# Substitutions in a nanobody designed against a Clostridium chauvoei DUF1659 protein

The target is a DUF1659 domain-containing protein from Clostridium chauvoei.

Target sequence: MAATSELVKNSLKLSYLVGEKKTKTQSFKNIAESATDDQLVELSDGIEKLLAHSVETVRKEQIFKISKGI

Starting nanobody, numbered sequentially along the chain: QVQLVESGGGLVQAGGSLRLSCAASGRTSILVAMGWFRQAQGKEREFVATIFGLANITYYTNSVKGRFTISRDDATNTVYLQMNSLKPEDTAIYYCAAARLRDDFDTPDPSSYNYWGQGTQVTVSS

Co-folded model of the target and the binder:
Amino acid sequence: MAATSELVKNSLKLSYLVGEKKTKTQSFKNIAESATDDQLVELSDGIEKLLAHSVETVRKEQIFKISKGI
Amino acid sequence: QVQLVESGGGLVQAGGSLRLSCAASGRTSILVAMGWFRQAQGKEREFVATIFGLANITYYTNSVKGRFTISRDDATNTVYLQMNSLKPEDTAIYYCAAARLRDDFDTPDPSSYNYWGQGTQVTVSS
């Protein structure tokens, strides 16, 4: 029985500098698995316009459940 | 300040379709997400679907995937919920919700949303 994996959480993290030495992160949990990297960057660009700061990094975080086969 | 007004609810037979609309007005440029929640009588409000309009990214609760489609008209700041293949279990008051930027957003969590509409009743008869 082959093991399987299931995506159970897909999150977007945007990080930016506030002041000289401080990083702040905006987190968007439970974003559709089908969202492409181009769409995530497009969302980041729109969010950047709402922030007073430029986004330094864009990360996608995924959590998978691994199940043994029957 | 943002106001949300739902419309399109009503009575429909099982297997039928309805389209809900949510018109946003006020300072809508601050919004990062708009979506739908529903509350059946005697139950907690539950997540249905959300769209991130800045990138047209959607997310659905499992029980509506393949039957419901959320979409947005950027020109009118209106979000739609197309509900097909309706079941009696879909009977609820449907609430539009919208979120401004925040440090930690969790799509199905109602506490992540700042603005709420008055609700529109959807009743699906067997």
């Amino acid at each position: 029985m082959a093991a399987t994996s299931e995506l159970v959480k897909n999150s977007l993290k945007l990080s930016y500098l506030v002041g000289e030495k401080k990083t702040k992160t905006q987190s968007f949990k439970n974003i559709a698995e089908s969202a492409t990297d181009d769409q995530l960057v497009e969302l980041s660009d729109g969010i950047e316009k709402l922030l007073a700061h430029s986004v330094e990094t864009v990360r996608k975080e995924q959590i998978f459940k691994i199940s043994k086969g029957i | 300040q943002v106001q949300l007004v739902e419309s399109g609810g009503g009575l429909v037979q099982a297997g039928g379709s309805l389209r809900l609309s949510c018109a946003a007005s006020g300072r809508t440029s601050i919004l990062v997400a708009m979506g739908w929640f529903r509350q059946a009588q005697g139950k907690e409000r539950e997540f249905v679907a959300t769209i991130f309009g800045l990138a047209n990214i959607t997310y659905y609760t499992n029980s509506v995937k393949g039957r419901f489609t959320i979409s947005r008209d950027d020109a009118t700041n209106t979000v739609y919920l197309q509900m097909n293949s309706l079941k009696p279990e879909d009977t609820a008051i449907y609430y539009c919700a919208a979120a401004r930027l925040r440090d930690d957003f969790d799509t199905p969590d109602p506490s992540s949303y700042n603005y709420w509409g008055q609700g529109t009743q959807v009743t699906v008869s067997s």

All structures and outcomes described here are computed predictions, and none is an experimental measurement.

Trial 1. The first substitution is T107P, in CDR3 of the starting template. T107 pairs backbone to backbone with target K29, makes further hydrogen bonds to the main chain of K29 and N30, and rests against N30. The calculation strongly disfavors the change. Proline still touches N30, but the hydrogen bonds disappear, and binder Y59 loses contact with target I31. Having neither a backbone NH nor a hydroxyl, proline probably cannot pair with the end of this target strand.

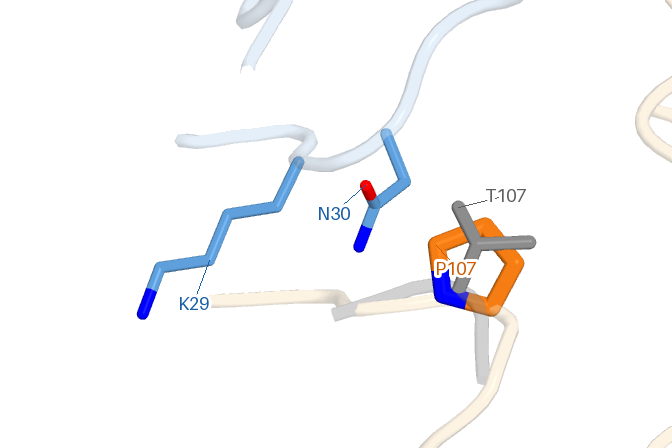
T107P beside target K29 and N30, with the old side chain in gray, the new one in orange and target residues in blue. Dashes in these pictures mark polar contacts in a single prediction; some don't hold up in repeat predictions, and the text doesn't count them.

Trial 2. F52W enlarges a CDR2 aromatic residue that lies against target F28, I31 and L43. Predicted binding is weaker. Tryptophan reaches the same residues, while binder Y59 again parts from target I31. The larger ring may crowd a hydrophobic site that phenylalanine already fills.

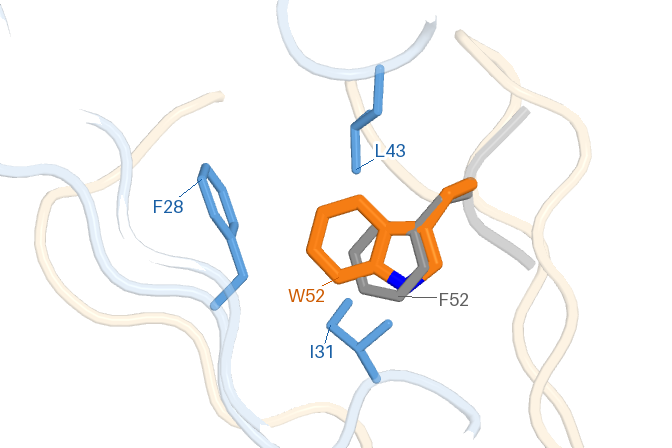
F52W with target F28, I31 and L43.

Trial 3. I57S replaces a CDR2 isoleucine that contacts target A35, Q39 and L43, where a loop leads into a helix. Predicted affinity decreases sharply. The variant cannot be placed reliably on the target, so its contacts are unknown. A small polar serine would leave this largely nonpolar patch uncovered, which suggests that I57 is an anchor.

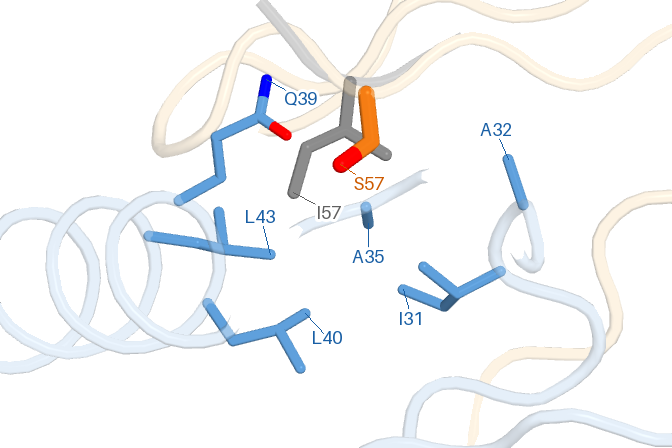
I57S, laid onto the template's pose, near target A35, Q39, L40 and L43.

Trial 4. A55W in CDR2 is combined with D104E in CDR3. In the template, A55 sits against target E42 and L43, and D104 forms a salt bridge with target K29. The pair is predicted to destabilize the complex. W55 adds contact with G46 and a hydrogen bond to the E42 backbone, while E104 touches K29 without the salt bridge. Binder F52, L54 and Y59 lose their contacts with target L43, G46 and I31, respectively. The tryptophan may push its neighbors off the target, although this trial cannot separate the two substitutions.

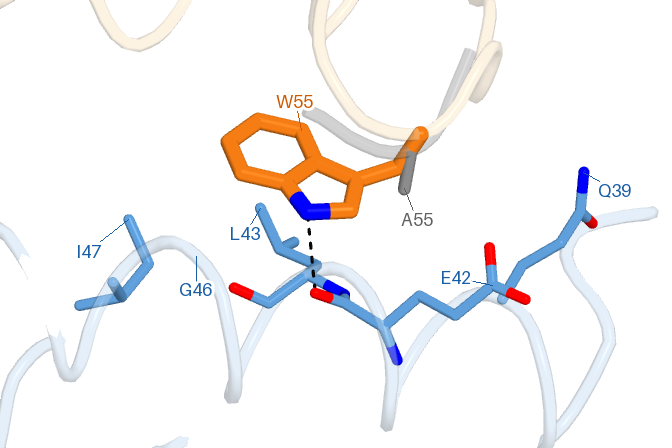
A55W with target Q39, E42, L43, G46 and I47.

Trial 5. L54F puts an aromatic ring in place of a CDR2 leucine that touches L43 and G46 on the target helix. Predicted affinity increases, and the variant becomes the template. F54 keeps both contacts and extends to I47 and L50. Nearby, binder N56 gains a backbone hydrogen bond to target Q39, and binder I57 reaches target L40. Because G46 has no side chain, the helix probably offers a shallow hollow in which a flat ring can lie between hydrophobic residues.

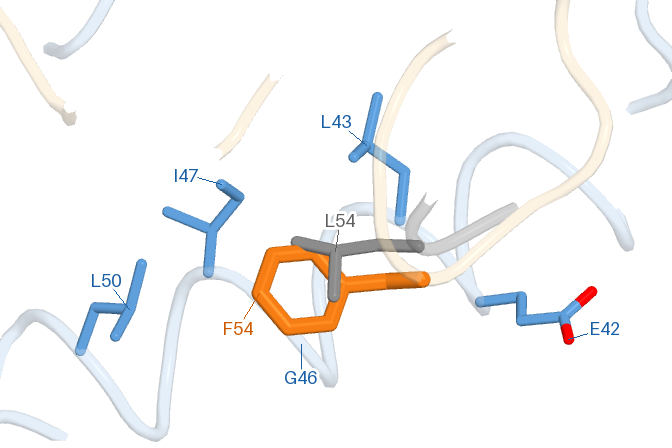
L54F with target L43, G46, I47 and L50.

Trial 6. D106M changes a CDR3 aspartate that leans on target K29 and hydrogen-bonds to N30. This variant is disfavored by the calculation. Methionine retains only the K29 contact. Elsewhere, binder F52 touches target F28, and binder T58 and Y59 form hydrogen bonds with target A32 and N30, respectively. These gains evidently do not compensate, perhaps because a negative, hydrogen-bonding side chain suits the neighboring lysine and asparagine better.

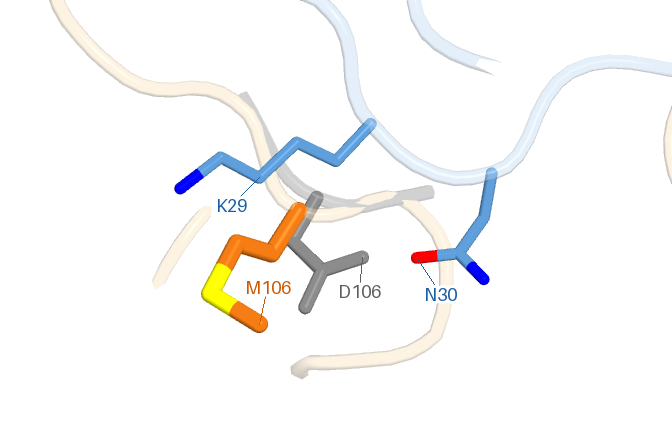
D106M with target K29 and N30.

Trial 7. V32I adds a methylene group to a CDR1 valine in contact with target I47. The substitution is predicted to stabilize the complex and is carried forward in the template. I32 touches target F28 as well as I47, although binder L101 loses contact with target Q26. The longer side chain likely fills nonpolar space between the target's strand and helix.

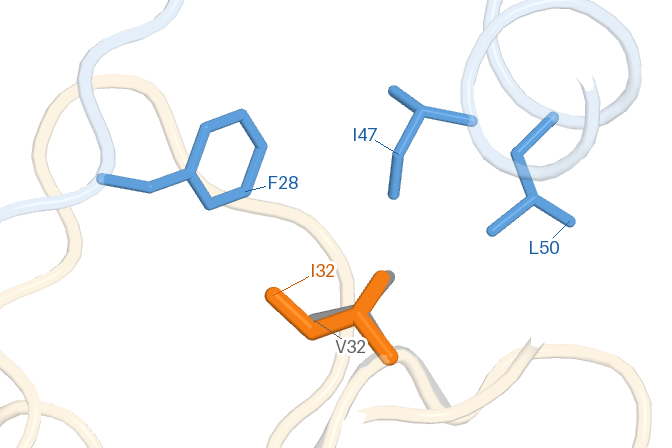
V32I with target F28, I47 and L50.

Trial 8. D104H replaces the CDR3 aspartate that forms a salt bridge with target K29. Predicted affinity is essentially unchanged, and the template stands. Histidine loses the bridge and only grazes target S27. This ion pair therefore seems to contribute little, possibly because water competes for both charges.

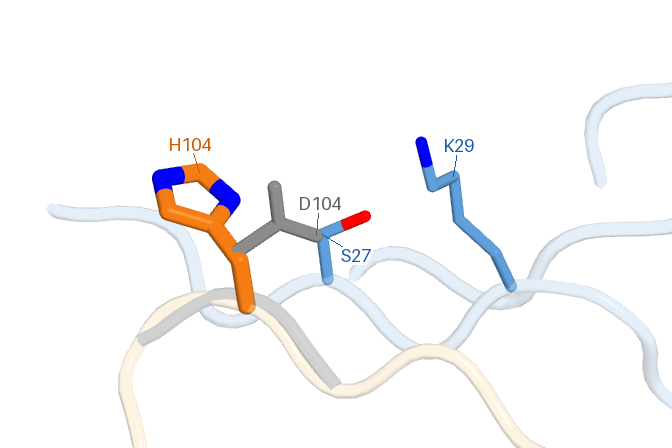
D104H with target S27 and K29.

Trial 9. S29T alters a CDR1 serine that makes only marginal contact with target L50. The calculation shows no real preference, so serine stays. Threonine is just as loosely associated with L50, and its extra methyl group apparently finds nothing to fill at the rim of the interface.

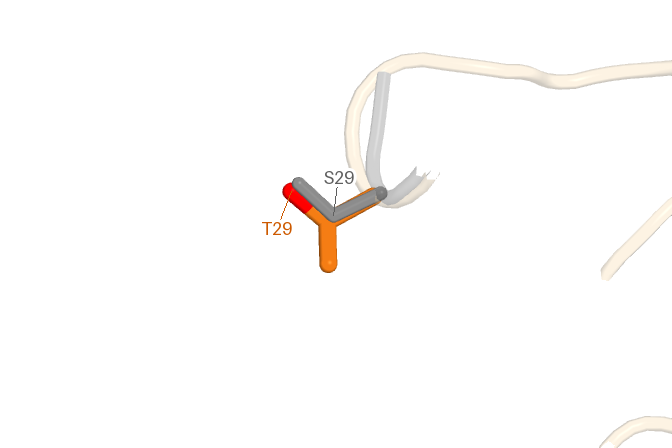
S29T, with no target residue close enough to be drawn.

Trial 10. N56L in CDR2 is paired with T107L in CDR3. N56 hydrogen-bonds through its backbone to target Q39, and T107 makes its hydrogen bonds with target K29 and N30. Together they give weaker predicted binding. L56 preserves the Q39 bond, and binder F52 picks up target F28. L107 keeps the backbone pairing with K29 and still touches N30, but loses the other hydrogen bonds. The missing threonine hydroxyl is a plausible cause, consistent with trial 1, though N56L may also contribute.

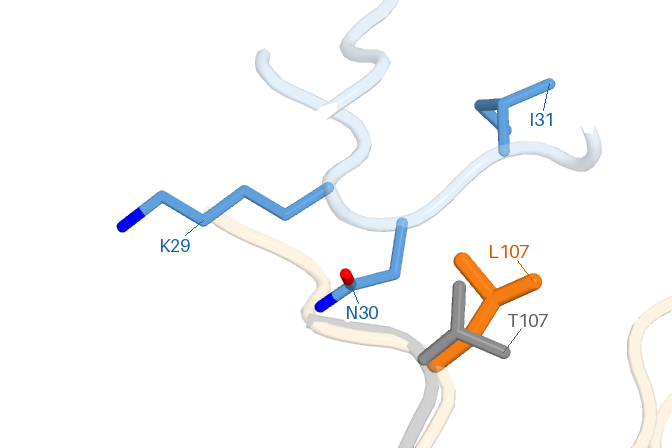
T107L with target K29, N30 and I31.

Trial 11. S29D and D106I are introduced together. Binder S29 skims target L50, while D106 contacts target K29 and hydrogen-bonds to N30. Predicted affinity decreases. D29 remains peripheral, and I106 hardly reaches either former partner. Binder I57 and T58 gain contacts with target I31 and A32, respectively, but binder L101 loses target L50. The result resembles trial 6 and may again reflect the loss of aspartate at 106, although a cost from D29 cannot be excluded.

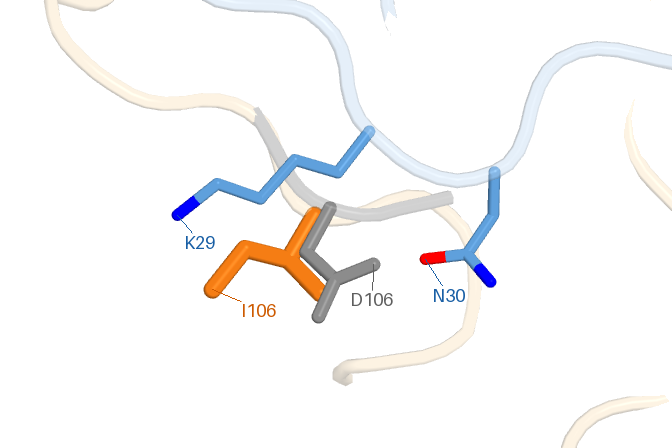
D106I with target K29 and N30.

Trial 12. A55D places a charge in CDR2, where alanine meets target E42 and L43. Predicted binding is much weaker. Aspartate keeps those contacts, touches Q39 and forms a hydrogen bond to the L43 backbone. However, binder F54 loses target L50, and binder N56 loses its bond to Q39. A carboxylate held against the helix beside E42 probably suffers both repulsion and loss of hydration. As with tryptophan in trial 4, a larger side chain here coincides with lost contacts next door.

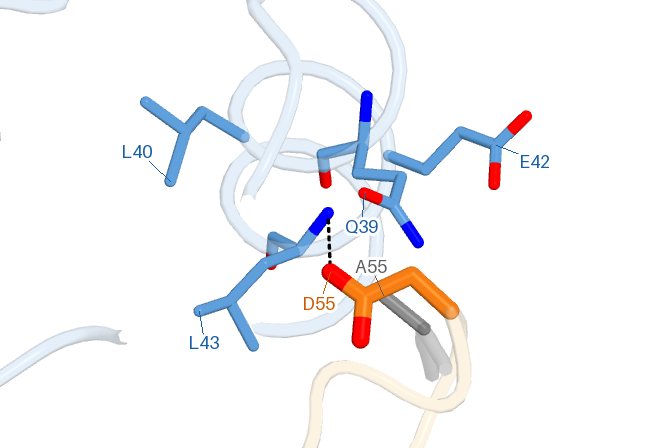
A55D with target Q39, L40, E42 and L43.

Trial 13. D103N and D106S neutralize two CDR3 aspartates. D103 forms a salt bridge with target K24, a hydrogen bond with Q26 and a backbone pairing with S27, while D106 engages target K29 and N30. The calculation disfavors the combination. N103 keeps the bonds to Q26 and S27 but not the salt bridge, and S106 touches K29 without bonding to N30. Less negative charge along this lysine-bearing strand may explain the result, but the share of each substitution is unknown.

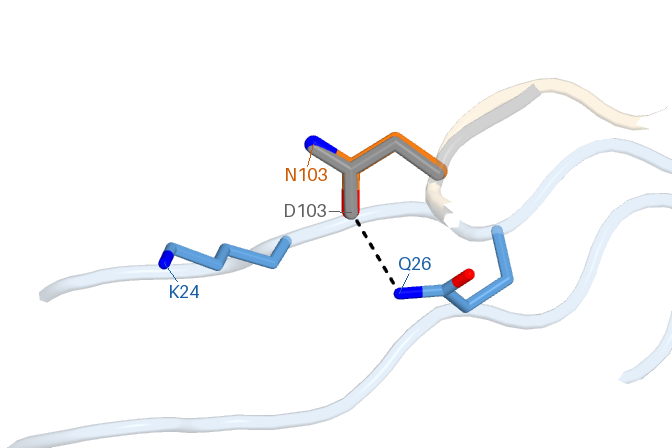
D103N with target K24 and Q26.

Trial 14. S29D is now combined with F54I. Binder S29 lies at the fringe of target L50, and F54 spans target L43, G46, I47 and L50. The changes are predicted to destabilize the complex. D29 still only brushes L50, while I54 covers just L43 and G46. Binder A55 now contacts and hydrogen-bonds to target Q39, but the N56 bond to Q39 and the I57 contact with L40 are gone. This undoes the contacts gained in trial 5 and points to the missing ring, although S29D is not tested alone.

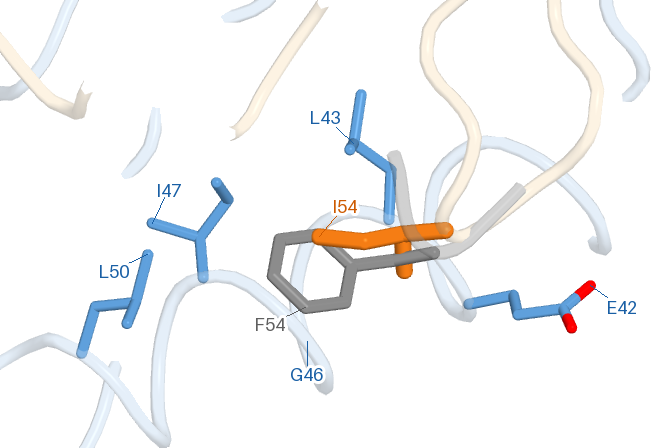
F54I with target L43, G46, I47 and L50.

Trial 15. A55G in CDR2 accompanies P108I in CDR3. A55 rests against target E42 and L43, and P108 against target N30. Predicted binding is stronger, and both substitutions enter the template. G55 gives up the alanine's contacts and forms a backbone hydrogen bond to Q39, while I108 still touches N30. Binder F54 loses target L50, and binder L101 loses target F28. Glycine may let CDR2 settle closer to the helix, or removing proline may relax CDR3, but neither can be credited separately.

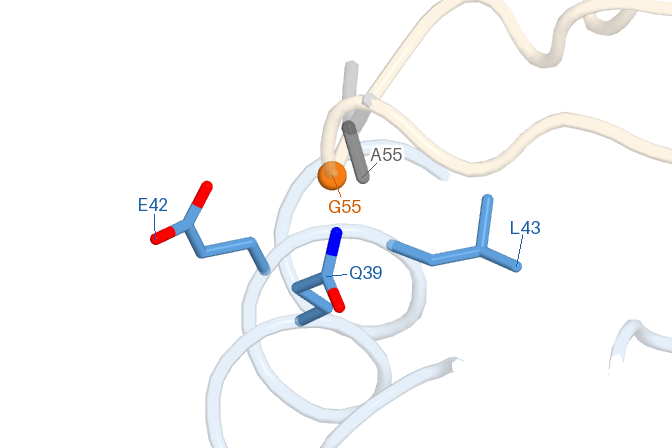
A55G with target Q39, E42 and L43.

Trial 16. D104E, this time alone, lengthens the CDR3 side chain that pairs with target K29. The predicted stability of the complex is about the same, and D104 is retained. Glutamate preserves the salt bridge and lies against S27 and K29. Together with trial 8, this suggests a tolerant position. It also makes A55W the likelier cause of the result in trial 4, although the templates differ.

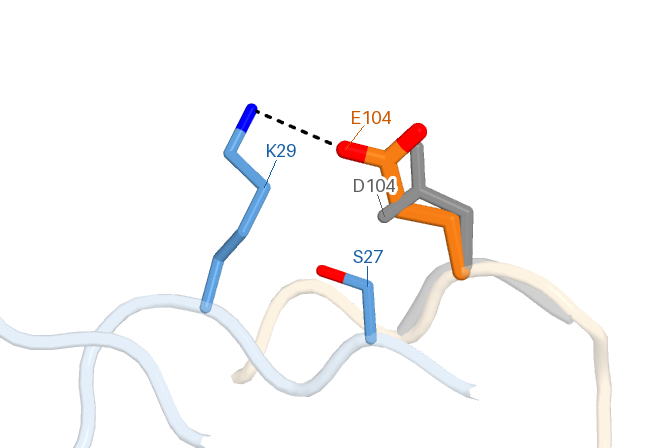
D104E with target S27 and K29.

Trial 17. N56G is paired with L101R. N56 in CDR2 makes a backbone hydrogen bond to target Q39, and L101 in CDR3 contacts target I47, L50 and L51. Predicted affinity shows little change, and the template is kept. G56 scarcely touches Q39. R101 retains only L51 of those hydrophobic partners but hydrogen-bonds to target Q26, as does the backbone of binder R102, while binder D103 loses its bond there. Binder F52 gains target F28, and binder F54 trades I47 for L50. The gains and losses may simply cancel.

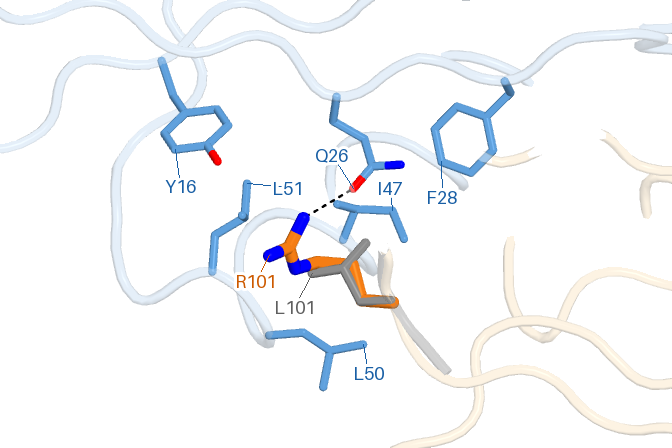
L101R with target Q26, F28, I47, L50 and L51.

The best design overall is the template from trial 15, carrying V32I, L54F, A55G and P108I. The calculation favors it by a large margin over the starting nanobody, and its interface is predicted with confidence.

Final sequence: QVQLVESGGGLVQAGGSLRLSCAASGRTSILIAMGWFRQAQGKEREFVATIFGFGNITYYTNSVKGRFTISRDDATNTVYLQMNSLKPEDTAIYYCAAARLRDDFDTIDPSSYNYWGQGTQVTVSS

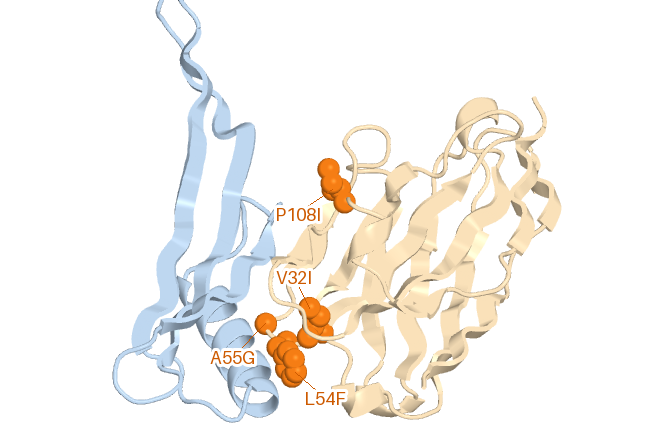
The final complex, with the target in pale blue, the binder in pale orange and side chains that differ from the start as orange spheres.

The predictions favor a binder that covers the hydrophobic surface around target F28, I31, L43, G46 and I47 with closely fitted side chains. On the binder, this means isoleucine at 32, phenylalanine rather than tryptophan at 52, phenylalanine at 54, and isoleucine at 57 against target A35, Q39, L40 and L43. Binder position 55, near target E42, is best kept small and uncharged, with glycine favored in combination with I108.

Along target K24 to N30, the predictions favor backbone pairing by binder D103, F105 and T107, supported by polar side chains: aspartate at 106, threonine at 107 and probably aspartate at 103. Binder positions 29 and 104 tolerate the single substitutions tried. The changes most clearly to avoid are proline at 107, aspartate at 55 and serine at 57.